# Fitting a minibinder to a nitroreductase surface

The site on this target, a nitroreductase family deazaflavin-dependent oxidoreductase from Actinomycetes, mixes leucines and aromatic rings with charged groups and exposed backbone. A binder must cover the greasy parts without crowding them, and without burying a polar group that has no partner. Our starting point is a helical minibinder of 63 residues.

Target: MYSWCELVSYKDLNLKYRFFLKLPYFFYNKTTARLYGKKLIQIRTIGRVSQKERRTLLEVIGEIDNAPVVIAGFGEKSDWVLNLRKNPQLEVIWASRNYTSYVEWLNQKDASTILNDYKKRNPNLVKLYESLFQMSWEDFSKLPACILPETK

Starting binder: DEYDELVERVRKAIKEIREGKTPDVEEIVKPINSDDPEKISELMFILFIIASQNSDAFLQLSQ

A model of the two together, with the target as the first chain:
């Protein structure tokens, strides 16, 4: 099973670091979404003020019943969170599927379960997240987390 | 040691993003031009996620 870190390292070994940081901009279309595997998800929400489509690329931290779970690592005031609280229907592009979803916000207990499993699979990455965010991994369960199941 | 300096700059950028500010992306990349990418692969993944949610700022980086 491939991690995103390994995939990026193999494919982008010789790219300039600055160019690498521009790559996510080019992955906001449905065609390139096939390269994400199950580690990344594109969501398309309705901007709460603009009423225009907003595209966001997120890390998938786990699955419940074959639906992806994401978390607001940058906090509860993130645009994608606020957009979904206002308009909970969204388009999801993930794992070579494109579907309509209705957000289901997880309670802290279910978020903790997903995060603990993530830590078992990604112990070094978790240590880095804790260092960079200056938060314990347990505190990440207090951030908004949601499951994005296919409707119907 | 260069790794530790990069970590501190990314830490600052994350704080800025969480405060609703635009991160100083040119500051983030300064030391990485000399670093071995394989030493920082996990950090590069996290930076990819950061850039994906702040793409306007990161698109302005020159090559």
């Amino acid at each position: 099973m491939y991690s995103w870190c390994e995939l990026v390292s193999y494919k982008d070994l010789n790219l300039k670091y600055r160019f690498f940081l521009k790559l996510p901009y080019f992955f906001y279309n449905k065609t390139t979404a096939r390269l994400y595997g199950k580690k990344l998800i594109q969501i398309r929400t309705i901007g709460r003020v603009s009423q225009k489509e907003r595209r966001t690329l997120l890390e998938v931290i786990g699955e419940i019943d074959n639906a992806p779970v994401v978390i607001a690592g940058f906090g509860e005031k993130s645009d994608w969170v606020l957009n979904l609280r206002k308009n909970p229907q969204l388009e999801v592009i993930w794992a070579s599927r494109n579907y309509t979803s209705y957000v289901e916000w997880l309670n802290q207990k279910d978020a903790s379960t997903i995060l603990n499993d993530y830590k078992k699979r990604n112990p070094n990455l978790v240590k880095l997240y804790e260092s960079l965010f200056q938060m314990s991994w347990e505190d990440f369960s207090k951030l908004p987390a949601c499951i994005l199941p296919e409707t119907k | 040691d260069e790794y530790d300096e990069l970590v501190e700059r990314v830490r600052k950028a994350i704080k800025e993003i969480r405060e609703g500010k635009t991160p100083d992306v040119e500051e983030i990349v300064k030391p990485i031009n000399s670093d071995d990418p394989e030493k920082i692969s996990e950090l590069m993944f996290i930076l990819f996620i950061i850039a994906s949610q702040n793409s306007d700022a990161f698109l302005q980086l020159s090559q």

The structures and binding effects below all come from computation, with nothing measured at the bench. Every mutation is in the binder, and each mutant is compared with the parent sequence, the best design so far.

## 1. I14W/R18K

With I14W/R18K, predicted binding is much weaker. In the parent sequence, I14 on helix 1 lies against target F74, L132 and F133, and binder R18 also touches F74. Tryptophan may be too large for this cluster, but the mutant has no reliable pose in which to check.

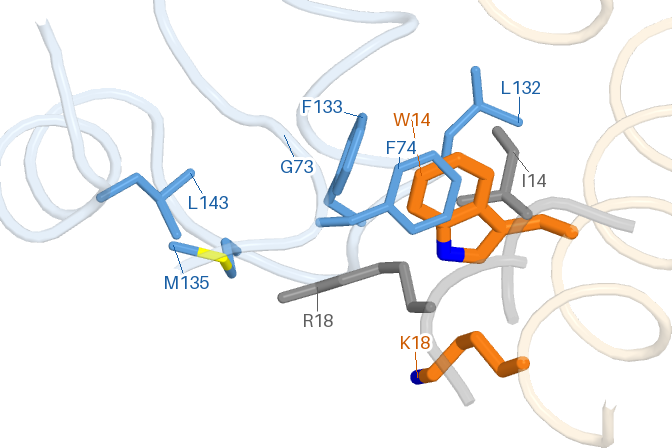
I14W and R18K near target F74, L132 and F133, with old side chains gray, new ones orange and target residues blue. Dashes in these pictures mark polar contacts in a single prediction; the text follows the consensus of the predictions, so the two can differ.

## 2. I17Y/N33Y

I17Y/N33Y also makes predicted binding far weaker. Binder I17 rests on target F74, while the binder's loop residue N33 has no lasting contact. A bulky ring with a hydroxyl may fit poorly at 17, although the uncertain pose leaves either tyrosine suspect.

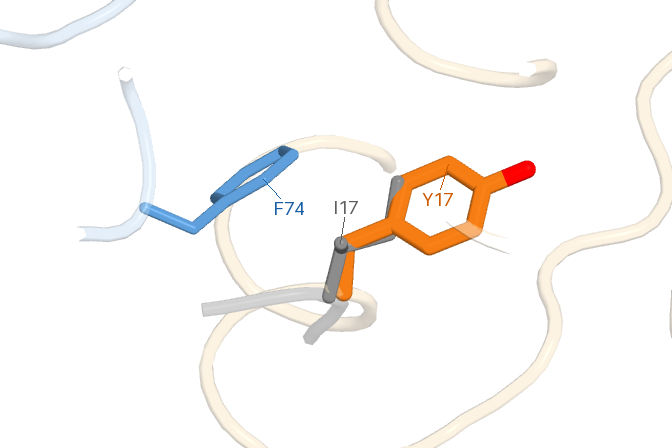
I17Y beside target F74.

## 3. S41T/L43G

For S41T/L43G, predicted binding is far weaker, and no dependable complex emerges. Binder S41 has no regular partner, but L43 on helix 3 covers target L128 and L132. Glycine removes that side chain and tends to destabilize helices, making it the likelier cause.

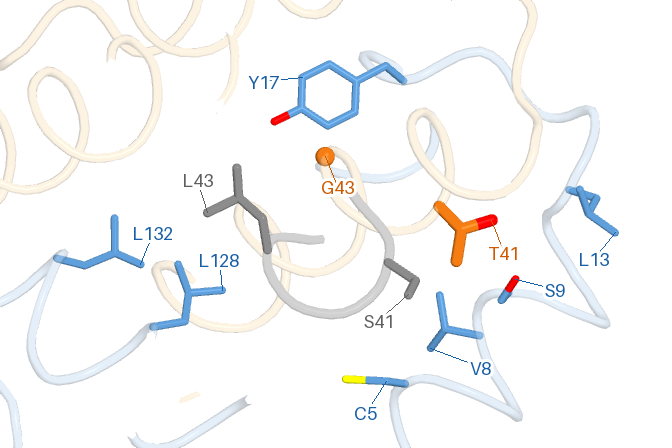
S41T and L43G laid onto the parent's pose, near target Y17, L128 and L132.

## 4. R18E/I46V

R18E/I46V leaves predicted binding much weaker and the pose unresolved. Binder I46 nestles among target L125, L128, Y129 and L132, where the smaller valine could leave a gap. R18E reverses a charge beside target F74, and the two effects cannot be separated.

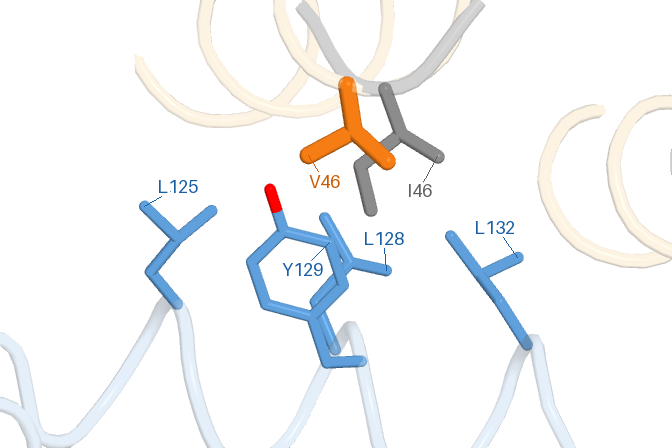
I46V among target L125, L128, Y129 and L132.

## 5. E38F/I46E

E38F/I46E gives much weaker predicted binding. Binder position 38 makes no steady contact with either side chain. The new E46 hydrogen-bonds to target Y129, but it gives up the leucine contacts and sits near the like charge of target E59, and the binder shifts. A hydrogen bond probably cannot repay both the lost packing and the repulsion.

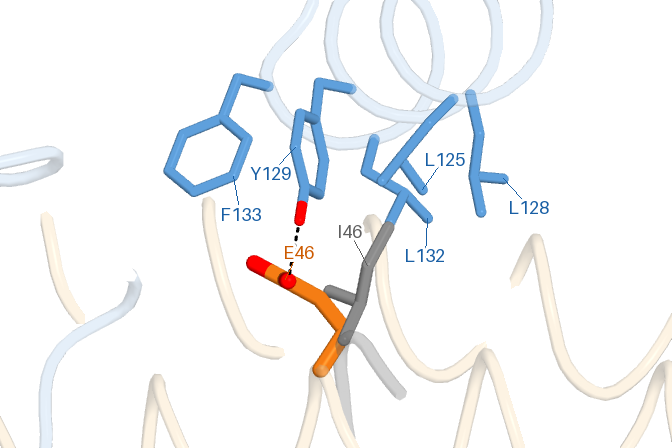
I46E near target L125, L128, Y129, L132 and F133.

## 6. L61Q/S62Q

After L61Q/S62Q, predicted binding is essentially unchanged. At the end of helix 3, position 61 loses its backbone hydrogen bond to target K22, while Q62 settles against that lysine, which serine only grazed. This end seems tolerant of polar side chains, but the starting sequence remains the parent.

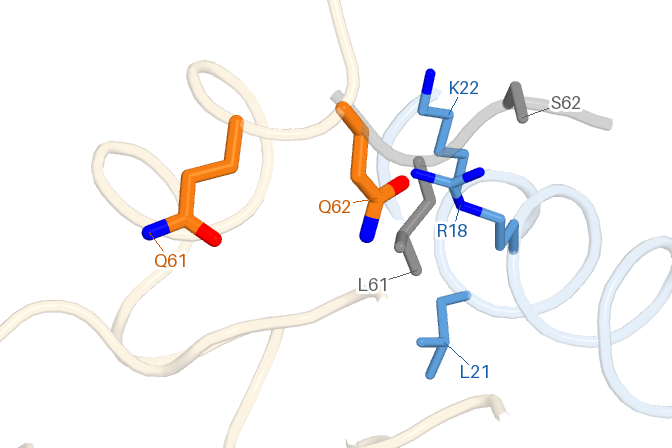
L61Q and S62Q near target R18, L21 and K22, with the old binder laid onto the new pose.

## 7. E42M/F58Y

Under E42M/F58Y, predicted binding becomes far weaker. In the parent sequence, E42 touches target N124 and F58 leans on target L21. One mutation removes a charge, and the other adds a hydroxyl to a ring on a nonpolar surface. Without a credible pose, neither can be singled out.

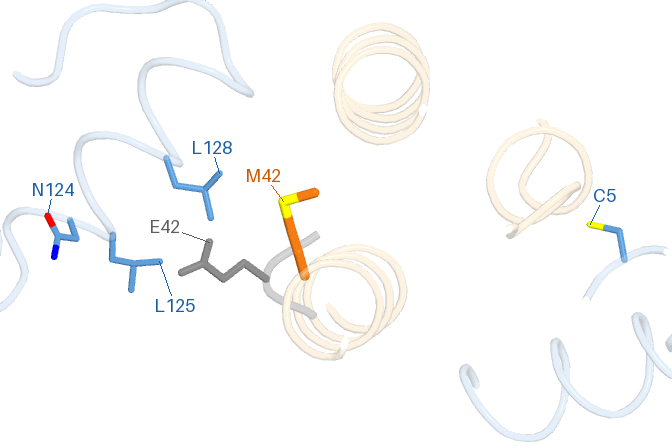
E42M near target N124, L125 and L128.

## 8. I14F/E38A

I14F/E38A has much weaker predicted binding. Binder F14 still reaches target F74, L132 and F133, and position 38 still has no steady partner. Elsewhere, binder R18, M44 and L47 lose contacts with target F74, F20 and Y17, respectively. As with tryptophan, a ring at 14 may disturb the surrounding fit.

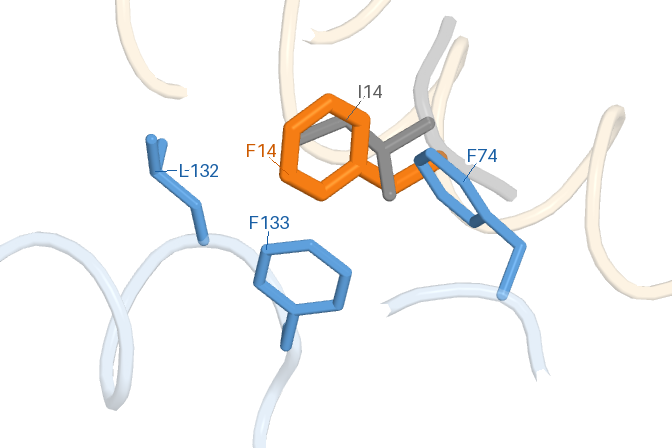
I14F against target F74, L132 and F133.

## 9. I32Y/F58Y

With I32Y/F58Y, predicted binding is far weaker and the binder cannot be placed reliably. Tyrosines replace the loop isoleucine on target Y17 and the phenylalanine on target L21. F58Y also appears in mutant 7, which casts suspicion on its hydroxyl without isolating it.

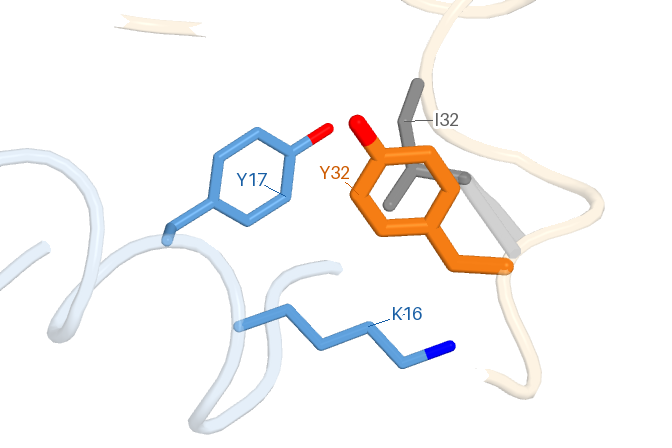
I32Y near target K16 and Y17.

## 10. Y3F/V10H

Y3F/V10H produces much weaker predicted binding, again without a trustworthy pose. On helix 1, Y3 only brushes target L128, whereas V10 sits on target L132. Histidine's larger, polar ring is plausibly a poor match for that leucine.

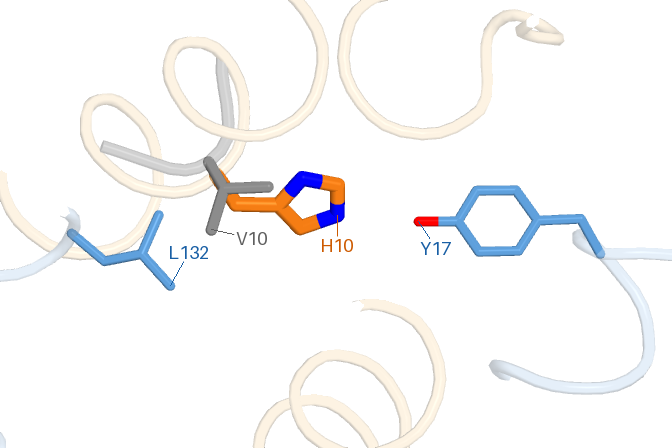
V10H laid onto the parent's pose, near target Y17 and L132.

## 11. I32L/E42A

For I32L/E42A, predicted binding is weaker. Binder L32 keeps the contact with target Y17, but A42 no longer reaches target N124 and only skims L125 and L128. Binder S52 also loses its backbone hydrogen bond to target Y28. Trimming position 42 to a methyl may be the costlier change.

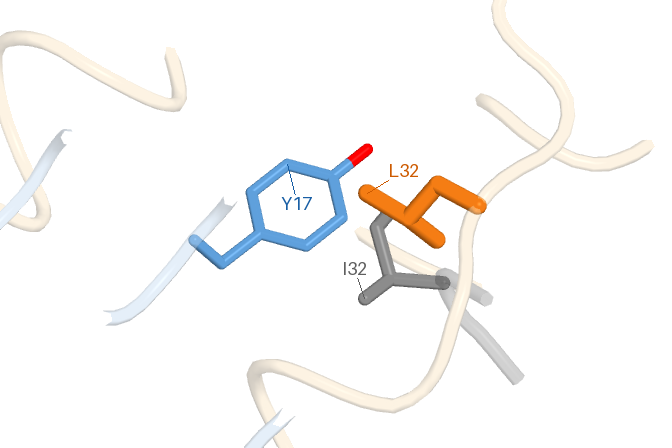
I32L beside target Y17.

## 12. I40E/I46M

I40E/I46M makes predicted binding weaker. Binder E40 comes just within reach of target L13 and Y17. M46 keeps target Y129 and L132 but trades L125 and L128 for F74 and F133. Methionine is hydrophobic, yet its long, unbranched chain may fill this space less well than isoleucine.

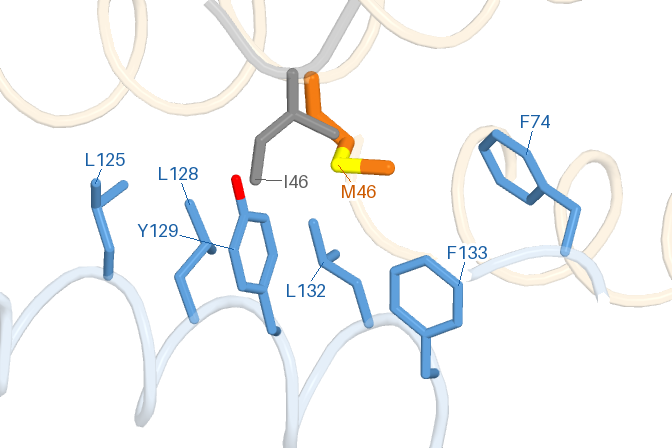
I46M among target F74, L125, L128, Y129, L132 and F133.

## 13. I32L/Q53E

With I32L/Q53E, predicted binding is stronger. On helix 3, Q53 lay against target T56, L58 and F74. E53 keeps L58, meets A72 and W80, and hydrogen-bonds to W80 and the backbone of G73. A carboxylate is a good acceptor for indole and backbone NH groups, so its charge finds partners here.

The binder shifts, bringing its I50 onto target F133, while its L32 loses steady contact with target Y17. Since I32L also occurs in mutant 11, Q53E is the likelier source of the gain, though it is never tested alone. Both mutations enter the parent sequence.

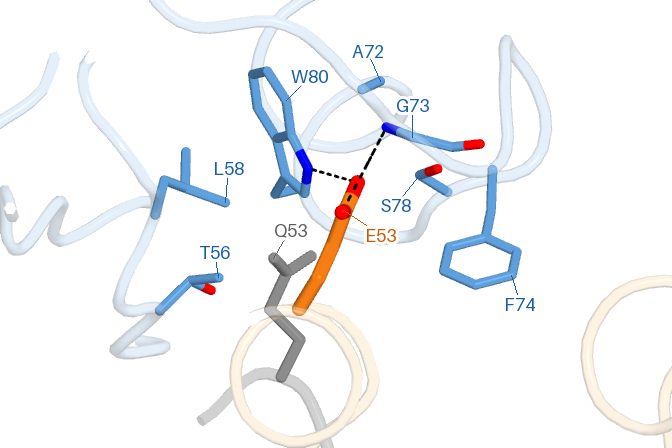
Q53E near target L58, A72, G73, F74 and W80.

## 14. N33I/I49L

N33I/I49L leaves predicted binding much weaker. Position 33 remains without a steady partner, while binder residue 49, on helix 3, moves from target E59 to L58. The pose shifts, and binder R18, I46 and I50 come away from target F74, L125 and F133, respectively. Losing these nonpolar contacts may account for the drop.

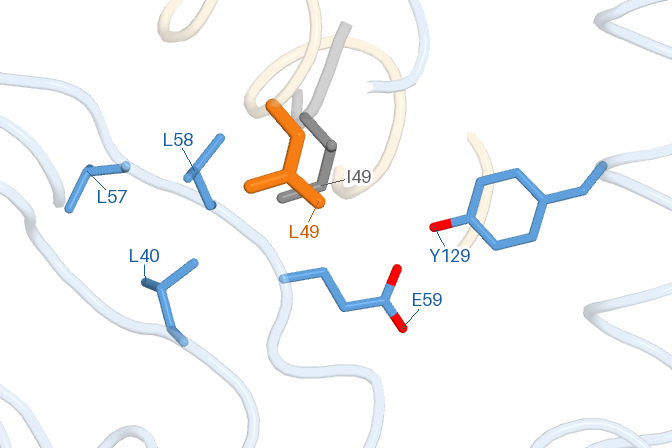
I49L near target L57, L58 and E59.

## 15. V10I/E42D

For V10I/E42D, predicted binding is stronger. Binder I10 stays on target L132 and offers it a little more hydrocarbon. D42 keeps the charge on a shorter side chain, touching target L128 as well as the L125 that E42 meets in the parent sequence. Farther away, binder F58 gains target K22 and binder L59 gains target Y25. A snugger fit is plausible, but the credit belongs to the pair, and both are carried forward.

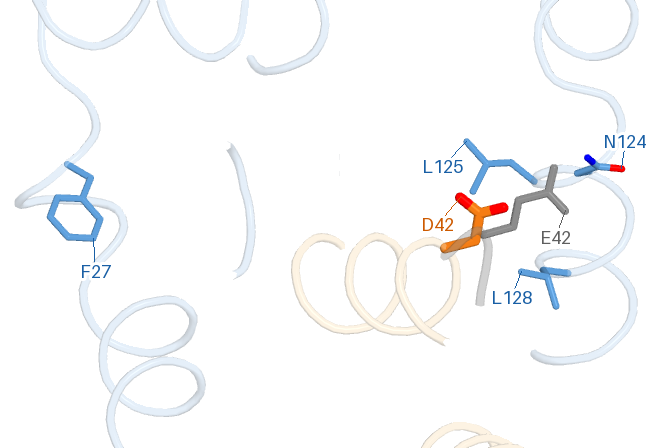
E42D near target N124, L125 and L128.

## 16. N33I/I49L

Applied to the new parent sequence, N33I/I49L gives weaker predicted binding. I33 again has no steady contact, and L49 now touches both target L58 and E59. The binder shifts, and its L32, D42 and F45 lose target Y17, L128 and L125, respectively. An added contact at the mutated site can come with losses elsewhere.

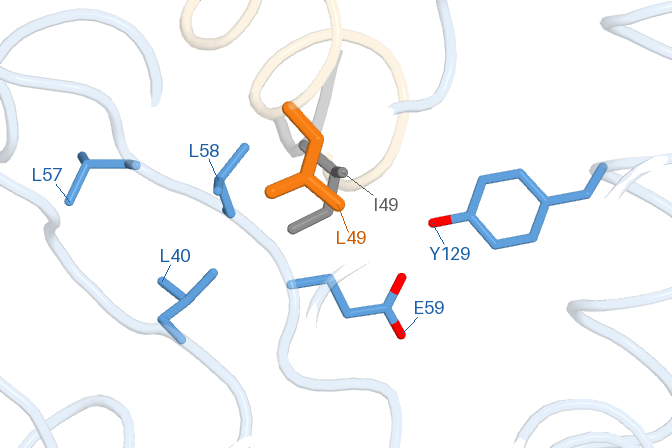
I49L beside target L58 and E59.

## 17. Y3F/N33I

Predicted binding for Y3F/N33I is weaker. Binder position 3 still only grazes target L128, and 33 has no regular partner. The distant binder F58 loses target L21 and K22, which the local contacts do not explain. Asparagine may help shape the binder's loop in a way isoleucine cannot.

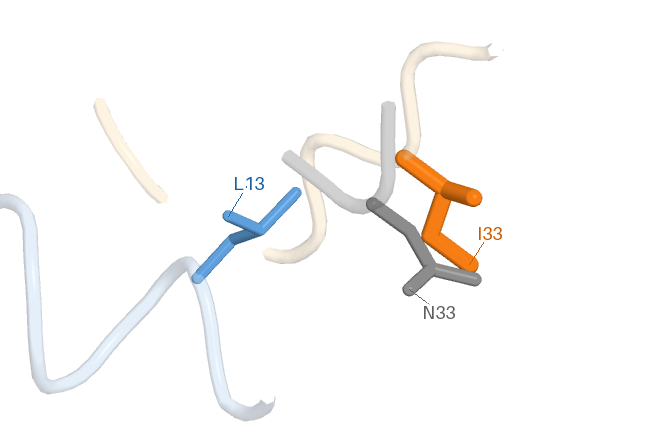
N33I near target L13.

## 18. S41G/F58L

S41G/F58L results in weaker predicted binding. Binder F58 spans target L21, K22 and Y25, and leucine holds none of them steadily. Glycine at 41 gives up only a faint touch on target S3, though it may loosen helix 3. Losing the broad aromatic face is the more evident cost.

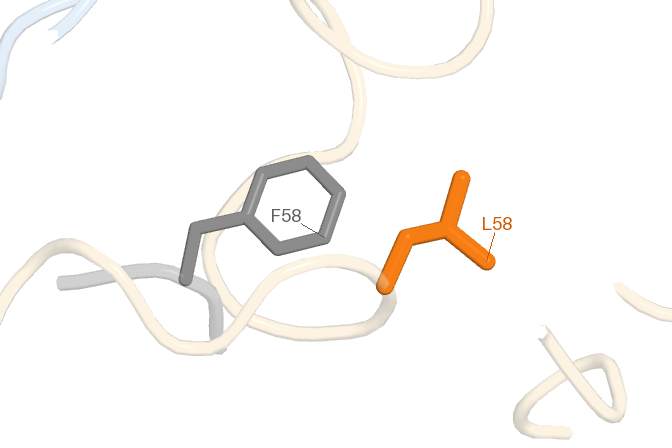
F58L with the old binder laid onto the new pose, and no target residue near enough to draw.

## 19. D35G/I49L

With D35G/I49L, predicted binding stays about the same, and the parent sequence is kept. Binder loop position 35 has no steady contact before or after. L49 again adds target L58 to E59, while binder F45 trades target L125 for L40. Leucine can therefore be tolerated at 49, which points toward N33I in mutants 14 and 16, unless D35G is compensating here.

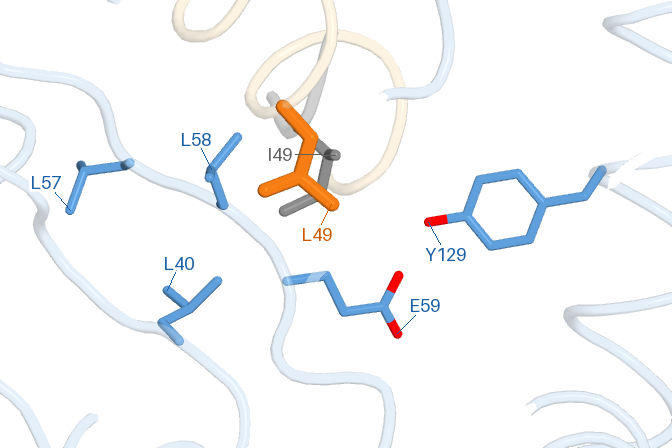
I49L near target L40, L58 and E59.

## The resulting design

The best design is mutant 15, which carries V10I/I32L/E42D/Q53E. Its predicted binding is stronger than that of the starting binder, and its interface is modelled with confidence.

Final binder: DEYDELVERIRKAIKEIREGKTPDVEEIVKPLNSDDPEKISDLMFILFIIASENSDAFLQLSQ

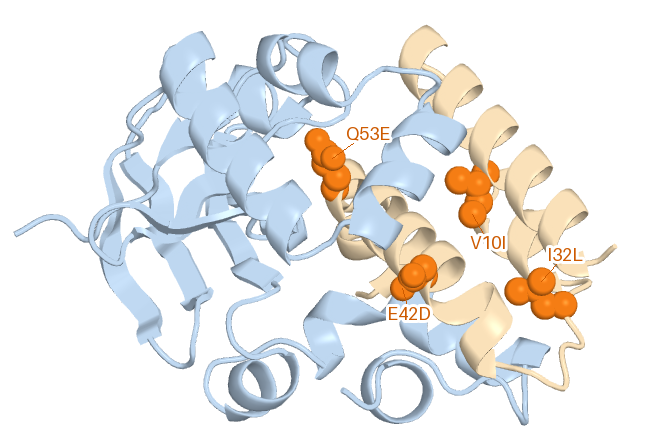
The whole final complex, with the target pale blue, the binder pale orange and side chains that differ from the start as orange spheres.

## What this target wants

The predictions favor aliphatic side chains at binder positions 10, 14, 17, 43 and 46, covering the target patch formed by F74, L125, L128, Y129, L132 and F133. Isoleucine is the preferred choice at 10, 14, 17 and 46, and leucine at 43. Along the target's L21 to Y25 stretch, binder F48 and F58 supply aromatic faces, with phenylalanine favored over tyrosine or leucine at 58.

Among polar groups, the predictions favor glutamate at binder 53, paired with target W80 and the G73 backbone, and aspartate at 42, beside target L125 and L128. Binder R11 retains its hydrogen bonds to target S131.

They disfavor rings at binder 10, 14 and 17, glycine at 43, a smaller, longer or charged residue at 46, and replacing N33 with a bulky hydrophobic residue. Because every mutant carries paired changes, these preferences remain inferences about individual positions.